# Tuning a nanobody against a carrier domain-containing protein

Our target was a carrier domain-containing protein from Gemmatimonadota.

Target sequence: MSGAHVVLSRAALLSELLAWLNQRFAPDGPSIRADTPLFASGLLDSLRILELIAWTERAIGREIPDAAIRMDNFATPARIAELFATEDRHALR

Starting nanobody, numbered sequentially rather than by an antibody scheme: EVQLVESGGGLVQPGGSLRLSCAASGRTSGLNYVGWFRQAPGQEREFVALIKLSTGYSDYSDSAKGRFTISRDNAKNTVYLQMNSLKPEDTGVYFCAANSTRRGIQVYWGQGTQVTVSS

Backbone model:
């Protein structure tokens, strides 16, 4: 349960996203990695875009800006984490 | 509970137009996005368009761009898909879906409406 204002580093958001994806879509082991193409590989069908948007907004505690709502911004877990984490480059060091 | 009901499908000639409706009922206050998806015979269901209910911002698949328009009427809890310049390859069952984050991640699906584009 997150507060109304949650600050996630890129690494933290990526870790949470990978855990959720592997638990939901890779039950035989954690095969989904940061660079795994989610839709282009056929791993997720395009139906899952609404679920992925919902997960992302819940994880970051805010709405995704309109300019960022595009299918290609959800192409890999790394891209999602890069685009939607709170930008704090010092936290990544 | 949220129920989604699609309507407006039918038989239309190539080049024709149809307007699909997705009416939401029940506890609709938590819905965030609505999408349209379609499934042609023998094919997987595919994304067509989505709309952010709070702002009206929309995005489209490559096959839908320039021909289809998704829109909303929040007062009626209804989302529309205006389909113009229809082609035989647009034939399929069209489903709407809506997401919510109110109590976890929830996605609700309608039952679908048939669109047939044939001469």

Every structure and every mutation's effect was inferred from computational predictions, not measured.

## Variant 1: N32R

We begin in CDR1 with N32R, which was predicted to improve binding. The binder's Asn32 had only grazed the target's Glu57, whereas the longer, positively charged arginine formed a salt bridge with it. That pairing probably explained the gain, and this variant became our baseline.

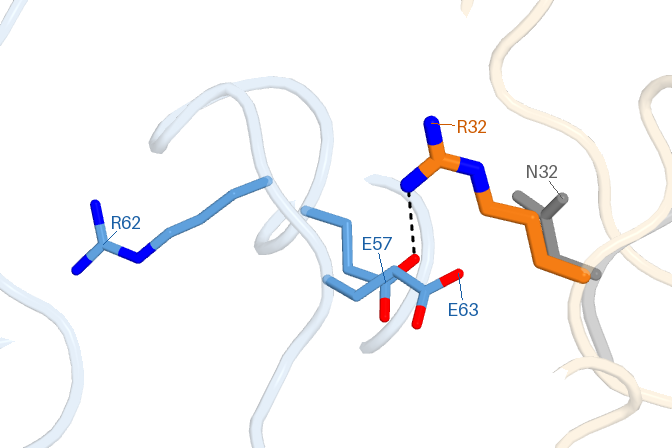
N32R near target Glu57, Arg62 and Glu63, with the old side chain in gray, the new one in orange and target residues in blue. Only one of the repeated predictions is pictured each time, with dashes for its possible hydrogen bonds; only those that persist from model to model count as bonds in the text.

## Variant 2: Y33L/Y57N/D59F

With Y33L/Y57N/D59F, predicted affinity fell sharply. In the baseline, the binder's Tyr33 lay against target Ile53, Glu57 and Ile69 and hydrogen-bonded to that glutamate. In CDR2, Tyr57 rested on target Asp66 and Ile69, while Asp59 made only glancing contact. Losing both aromatic rings may have been costly, but the variant had no reliable modelled position in which to check. We kept the baseline.

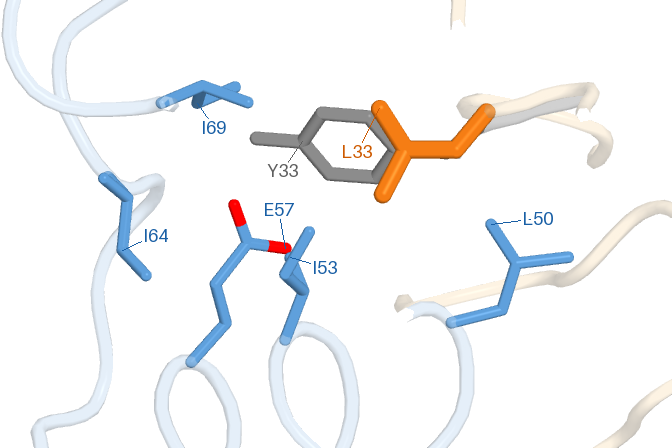
Y33L among target Leu50, Ile53, Glu57 and Ile69.

## Variant 3: Y33R

What about Y33R alone? It was expected to be a much weaker binder and was dropped. No dependable complex emerged, but we can reason from the tyrosine's surroundings: although target Glu57 offered an opposite charge, the neighboring isoleucines probably made a poor home for arginine.

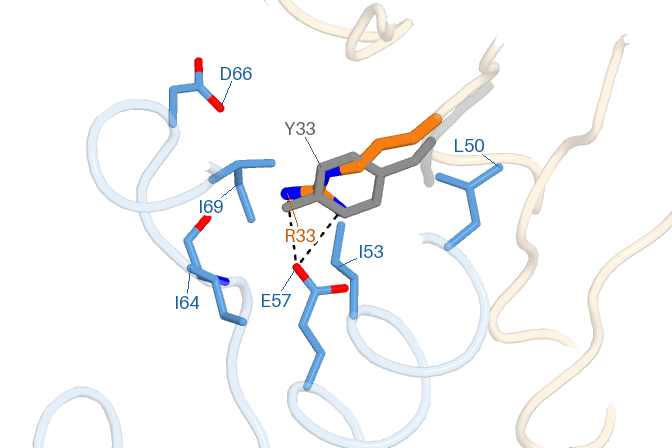
Y33R beside target Ile53, Glu57, Asp66 and Ile69.

## Variant 4: Y57I/N99Y/V107Q

Next came Y57I/N99Y/V107Q, predicted to impair binding severely. Besides removing the CDR2 tyrosine, it altered CDR3, where Asn99 had hydrogen-bonded to the backbone of target Leu50 and Val107 had leaned on target Leu50 and Glu51. The nanobody could not be placed with confidence, and we could not single out a culprit. The baseline stood.

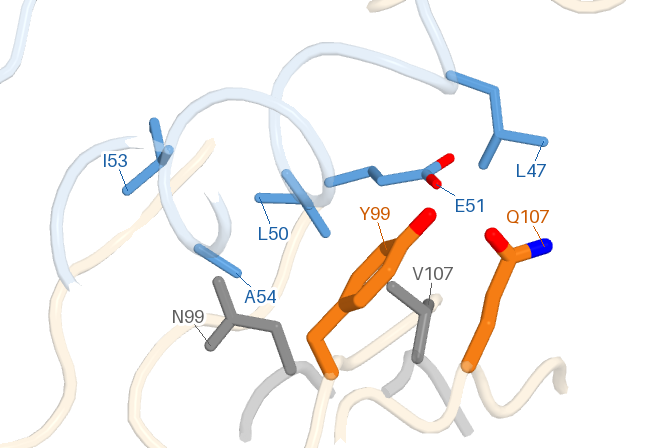
N99Y/V107Q with target Leu47, Leu50, Glu51 and Ala54.

## Variant 5: K52I

The CDR2 mutation K52I was predicted to diminish binding greatly. Lys52 had formed salt bridges with target Glu63 and Asp66, plus a hydrogen bond to the backbone of target Ile64. Isoleucine's side chain can do none of that, which likely explained the loss, although the new arrangement was uncertain. Lysine stayed.

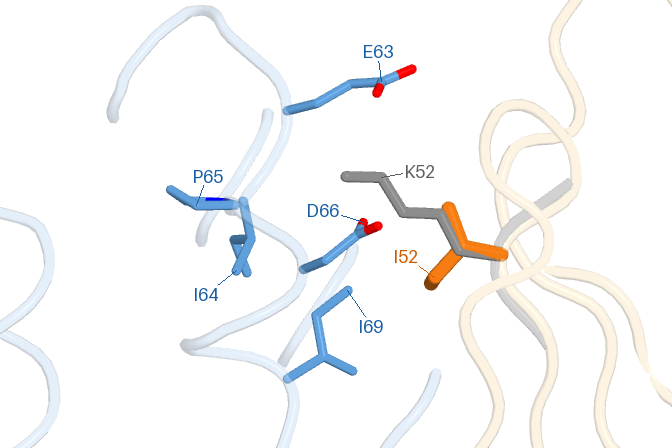
K52I, laid onto the baseline's pose, near target Glu63, Ile64 and Asp66.

## Variant 6: Y33L

Now take Y33L by itself: predicted affinity fell. Leucine still found hydrophobic partners in target Leu50, Ile53 and Ile69, but the hydrogen bond to target Glu57 disappeared, and the binder's Lys52 lost some of its contacts. Hydrophobic contact alone apparently could not replace the tyrosine, which we retained.

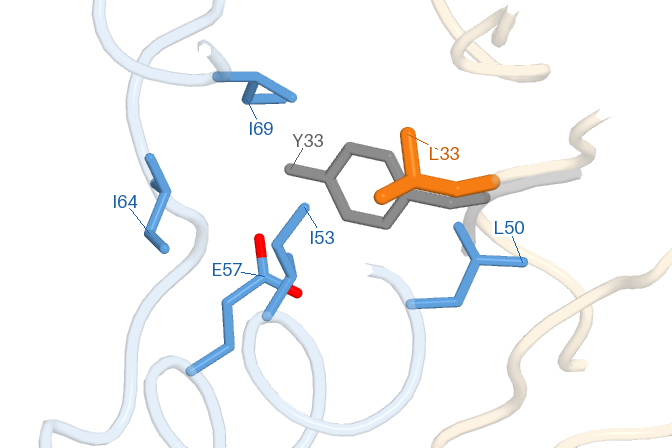
Y33L surrounded by target Leu50, Ile53, Glu57 and Ile69.

## Variant 7: R32H

R32H was expected to be a far weaker binder than the baseline. Histidine hydrogen-bonded to target Glu57 and touched target Glu63, but the salt bridge was gone, and the binder's Tyr33 lost its own hold on Glu57. This acidic patch seemed to prefer a long, charged side chain to a mostly neutral ring, so Arg32 remained.

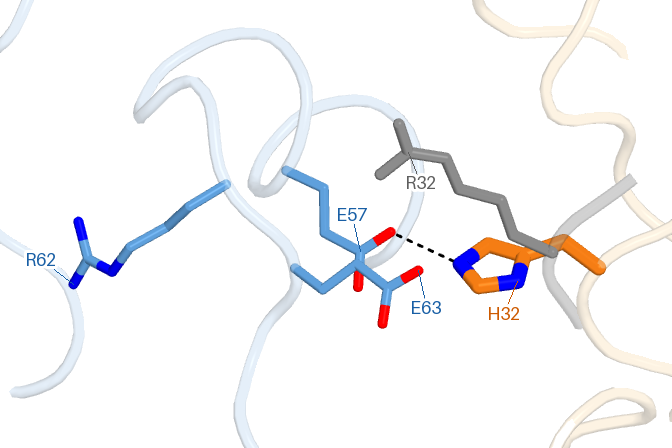
R32H facing target Glu57, Arg62 and Glu63.

## Variant 8: N99R

In CDR3, N99R sent predicted affinity steeply down and was discarded. The compact asparagine had nestled against target Leu50 and Ala54, hydrogen-bonding to the helix backbone. Arginine may have been too large for that spot, though there was no trustworthy structure to confirm it.

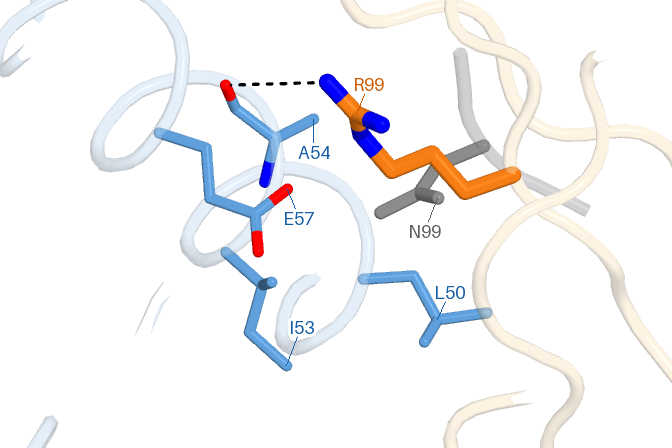
N99R alongside target Leu50, Ile53, Ala54 and Glu57.

## Variant 9: S54G/Y57W/G104A

The combination S54G/Y57W/G104A was predicted to impair binding heavily. Gly54 gave up serine's hydrogen bond to target Glu63. Trp57 spread across target Asp66, Ala67 and Ile69, with its backbone hydrogen-bond partner now Asp66 rather than Ile69, while Ala104 brushed target Arg58 just as glycine had. The lost serine bond may have mattered, but the mutations were not tested separately, and none was kept.

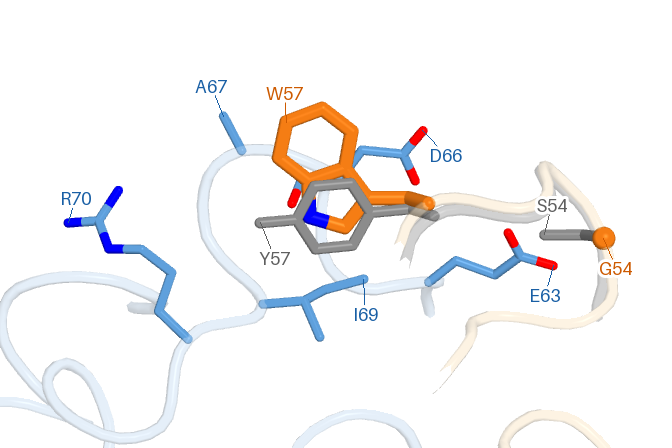
S54G/Y57W near target Glu63, Asp66, Ala67 and Ile69.

## Variant 10: S100P

With S100P, predicted affinity fell a long way. Direct contacts hardly explained this, since serine had only skimmed target Ala54 and proline made no lasting contact. Elsewhere, however, the binder's Asn99 lost touch with target Ala54, and its Ser54 lost the bond to target Glu63. Proline's rigid backbone may have reshaped CDR3 and shifted the fit. The baseline was unchanged.

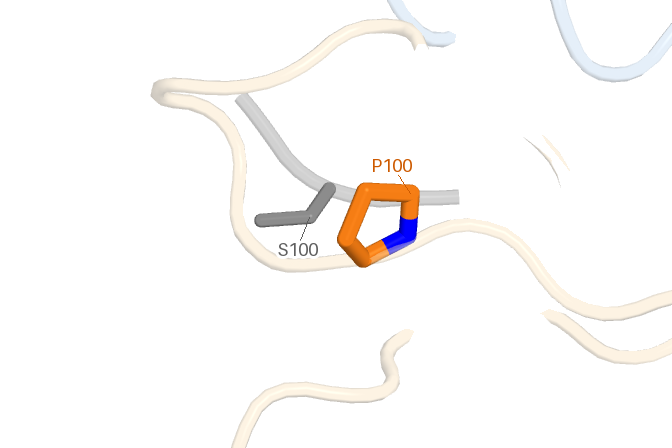
S100P, with no target residue near enough to be drawn.

## Variant 11: Y33N/S100G/G104A

Y33N/S100G/G104A was expected to be a weaker binder and was set aside. Asn33 preserved the hydrogen bond to target Glu57 but no longer reached target Ile53 and Ile69, the reverse of what we saw with leucine. That suggested tyrosine was valuable for doing both jobs. The CDR3 mutations made little contact themselves, but could have contributed, since the binder's Asn99 also lost its bond to the target backbone.

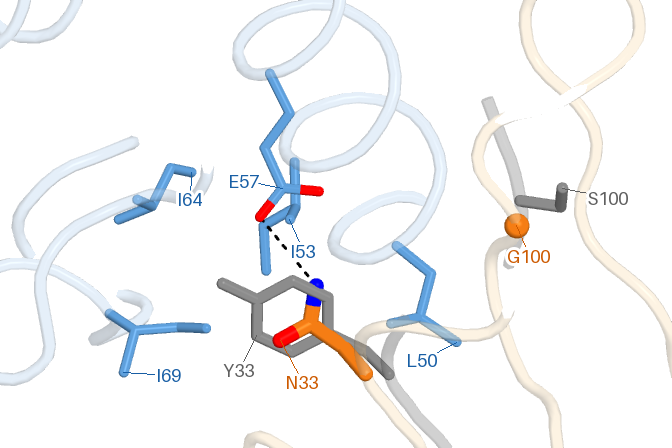
Y33N/S100G with target Ile53, Glu57 and Ile69.

## Variant 12: Y33F/N99I/T101N

For Y33F/N99I/T101N, the prediction was greatly diminished binding. Phe33 kept hydrophobic contacts but lacked the hydroxyl that had bonded to target Glu57. Ile99 touched target Leu50 without a hydrogen bond, and Asn101 kept its backbone bond to target Arg58 but lost threonine's packing. These losses plausibly added up, and we stayed with the baseline.

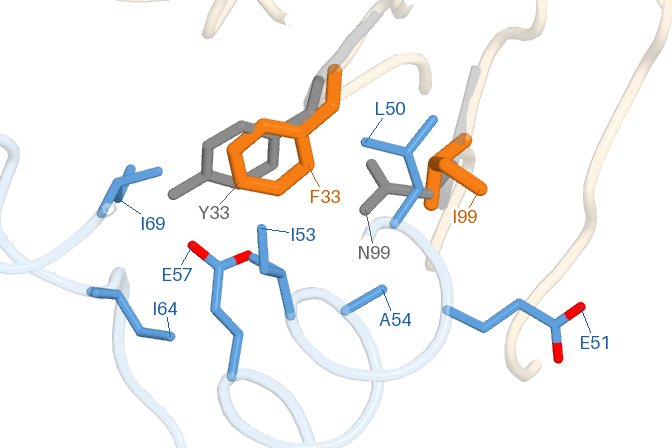
Y33F/N99I beside target Leu50, Ile53, Ala54, Glu57 and Ile69.

## Variant 13: D59E/A97V/S100Y

Then came D59E/A97V/S100Y, and predicted affinity rose. The longer Glu59 settled against target Arg70, which aspartate had scarcely reached. Val97 pressed on target Leu47 and Leu50, where alanine had only grazed the latter, and Tyr100 made no consistent contact. The binder's Arg32 also gained a salt bridge to target Glu63, though that had appeared in some unsuccessful variants too. Closer packing at positions 59 and 97 was a plausible explanation, but no single mutation could take the credit. All three joined Arg32 in the new baseline.

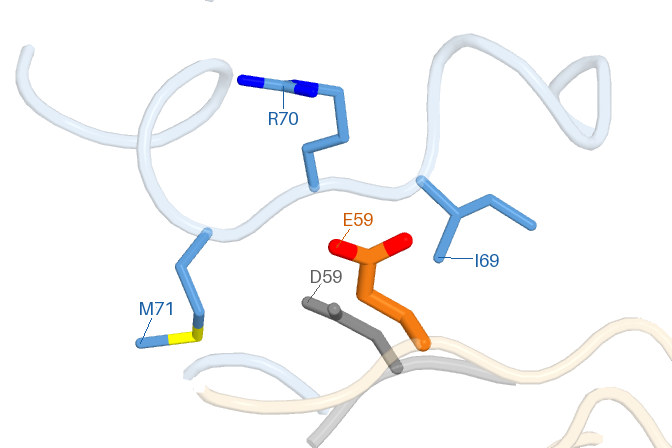
D59E next to target Ile69, Arg70 and Met71.

## Variant 14: Y33W/Y57F/I105D

Against this baseline, Y33W/Y57F/I105D was predicted to impair binding drastically. It removed the hydroxyls of both hydrogen-bonding tyrosines. It also put a negative charge where Ile105 had lain against target Glu51, Ala54, Trp55 and Arg58, perhaps repelling the glutamate and sacrificing hydrophobic contact. With no convincing complex, these remained guesses, and the variant was dropped.

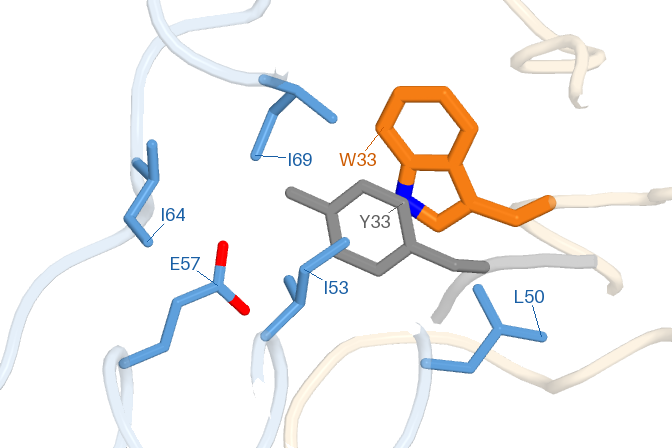
Y33W among target Leu50, Ile53, Glu57 and Ile69.

## Variant 15: Y33N/K52Y/I105W

Y33N/K52Y/I105W was expected to be a much weaker binder, so the baseline held. Its placement on the target was unresolved. It did remove both Tyr33 and Lys52, each already costly to replace alone, so it told us little about tryptophan at position 105.

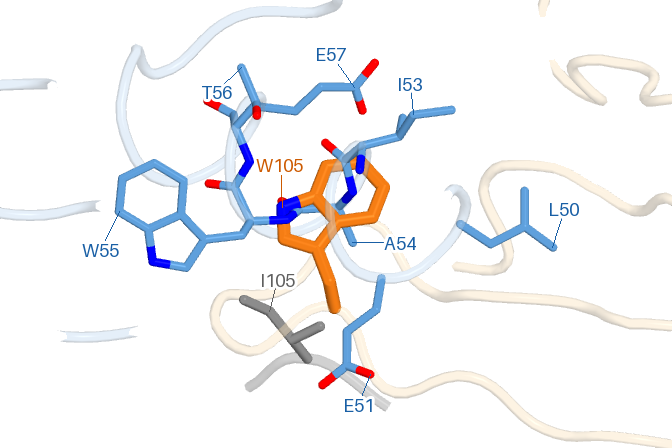
I105W, superimposed on the baseline's pose, near target Glu51, Ala54 and Trp55.

## Variant 16: Y33W/E59P/V97W

With Y33W/E59P/V97W, predicted affinity plunged, and the mutations were not kept. Tryptophans may have crowded the places where Tyr33 and Val97 had met the target helix, while proline replaced the side chain that had reached target Arg70. The prediction gave no reliable geometry to distinguish these possibilities.

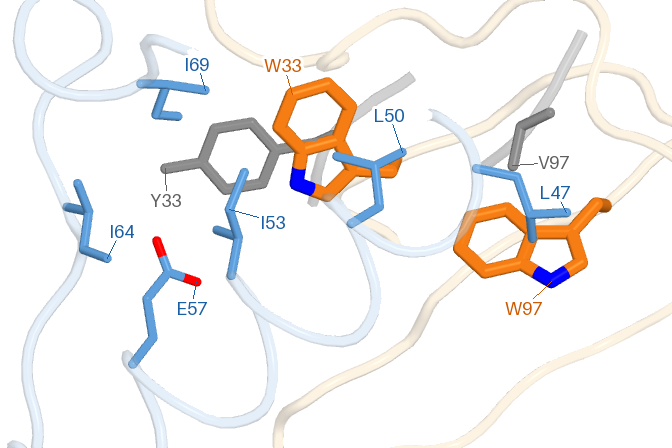
Y33W/V97W with target Leu47, Leu50, Ile53, Glu57 and Ile69.

## What this target wants from a binder

The best design was variant 13, carrying N32R/D59E/A97V/S100Y. It was expected to be a far stronger binder than the starting nanobody, with moderate confidence in its modelled interface.

Final sequence: EVQLVESGGGLVQPGGSLRLSCAASGRTSGLRYVGWFRQAPGQEREFVALIKLSTGYSEYSDSAKGRFTISRDNAKNTVYLQMNSLKPEDTGVYFCVANYTRRGIQVYWGQGTQVTVSS

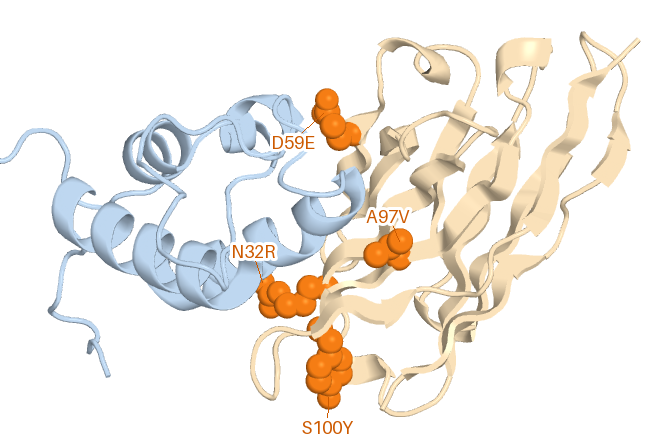
The whole final complex, with the target in pale blue, the binder in pale orange and the side chains of N32R/D59E/A97V/S100Y as orange spheres.

So what can we take away? The predictions favored long, positive side chains facing the target's acidic patch: binder Arg32 for target Glu57 and Glu63, and binder Lys52 for target Glu63 and Asp66. They favored tyrosine at binder position 33, with a ring for target Ile53 and Ile69 and a hydroxyl for Glu57. Compact, polar Asn99 in CDR3 suited the helix backbone at target Leu50.

Around that core, the evidence came from combined mutations. The preferred design had hydrogen-bonding Ser54 and Tyr57 in CDR2, Glu59 reaching target Arg70, and hydrophobic Val97, Ile105 and Val107 along the target helix.

The predictions argued against neutralizing binder position 32 or 52, replacing Tyr33, adding bulk at 99 or putting proline at 100. They favored keeping those anchors and gaining reach where side chains had fallen just short of the target.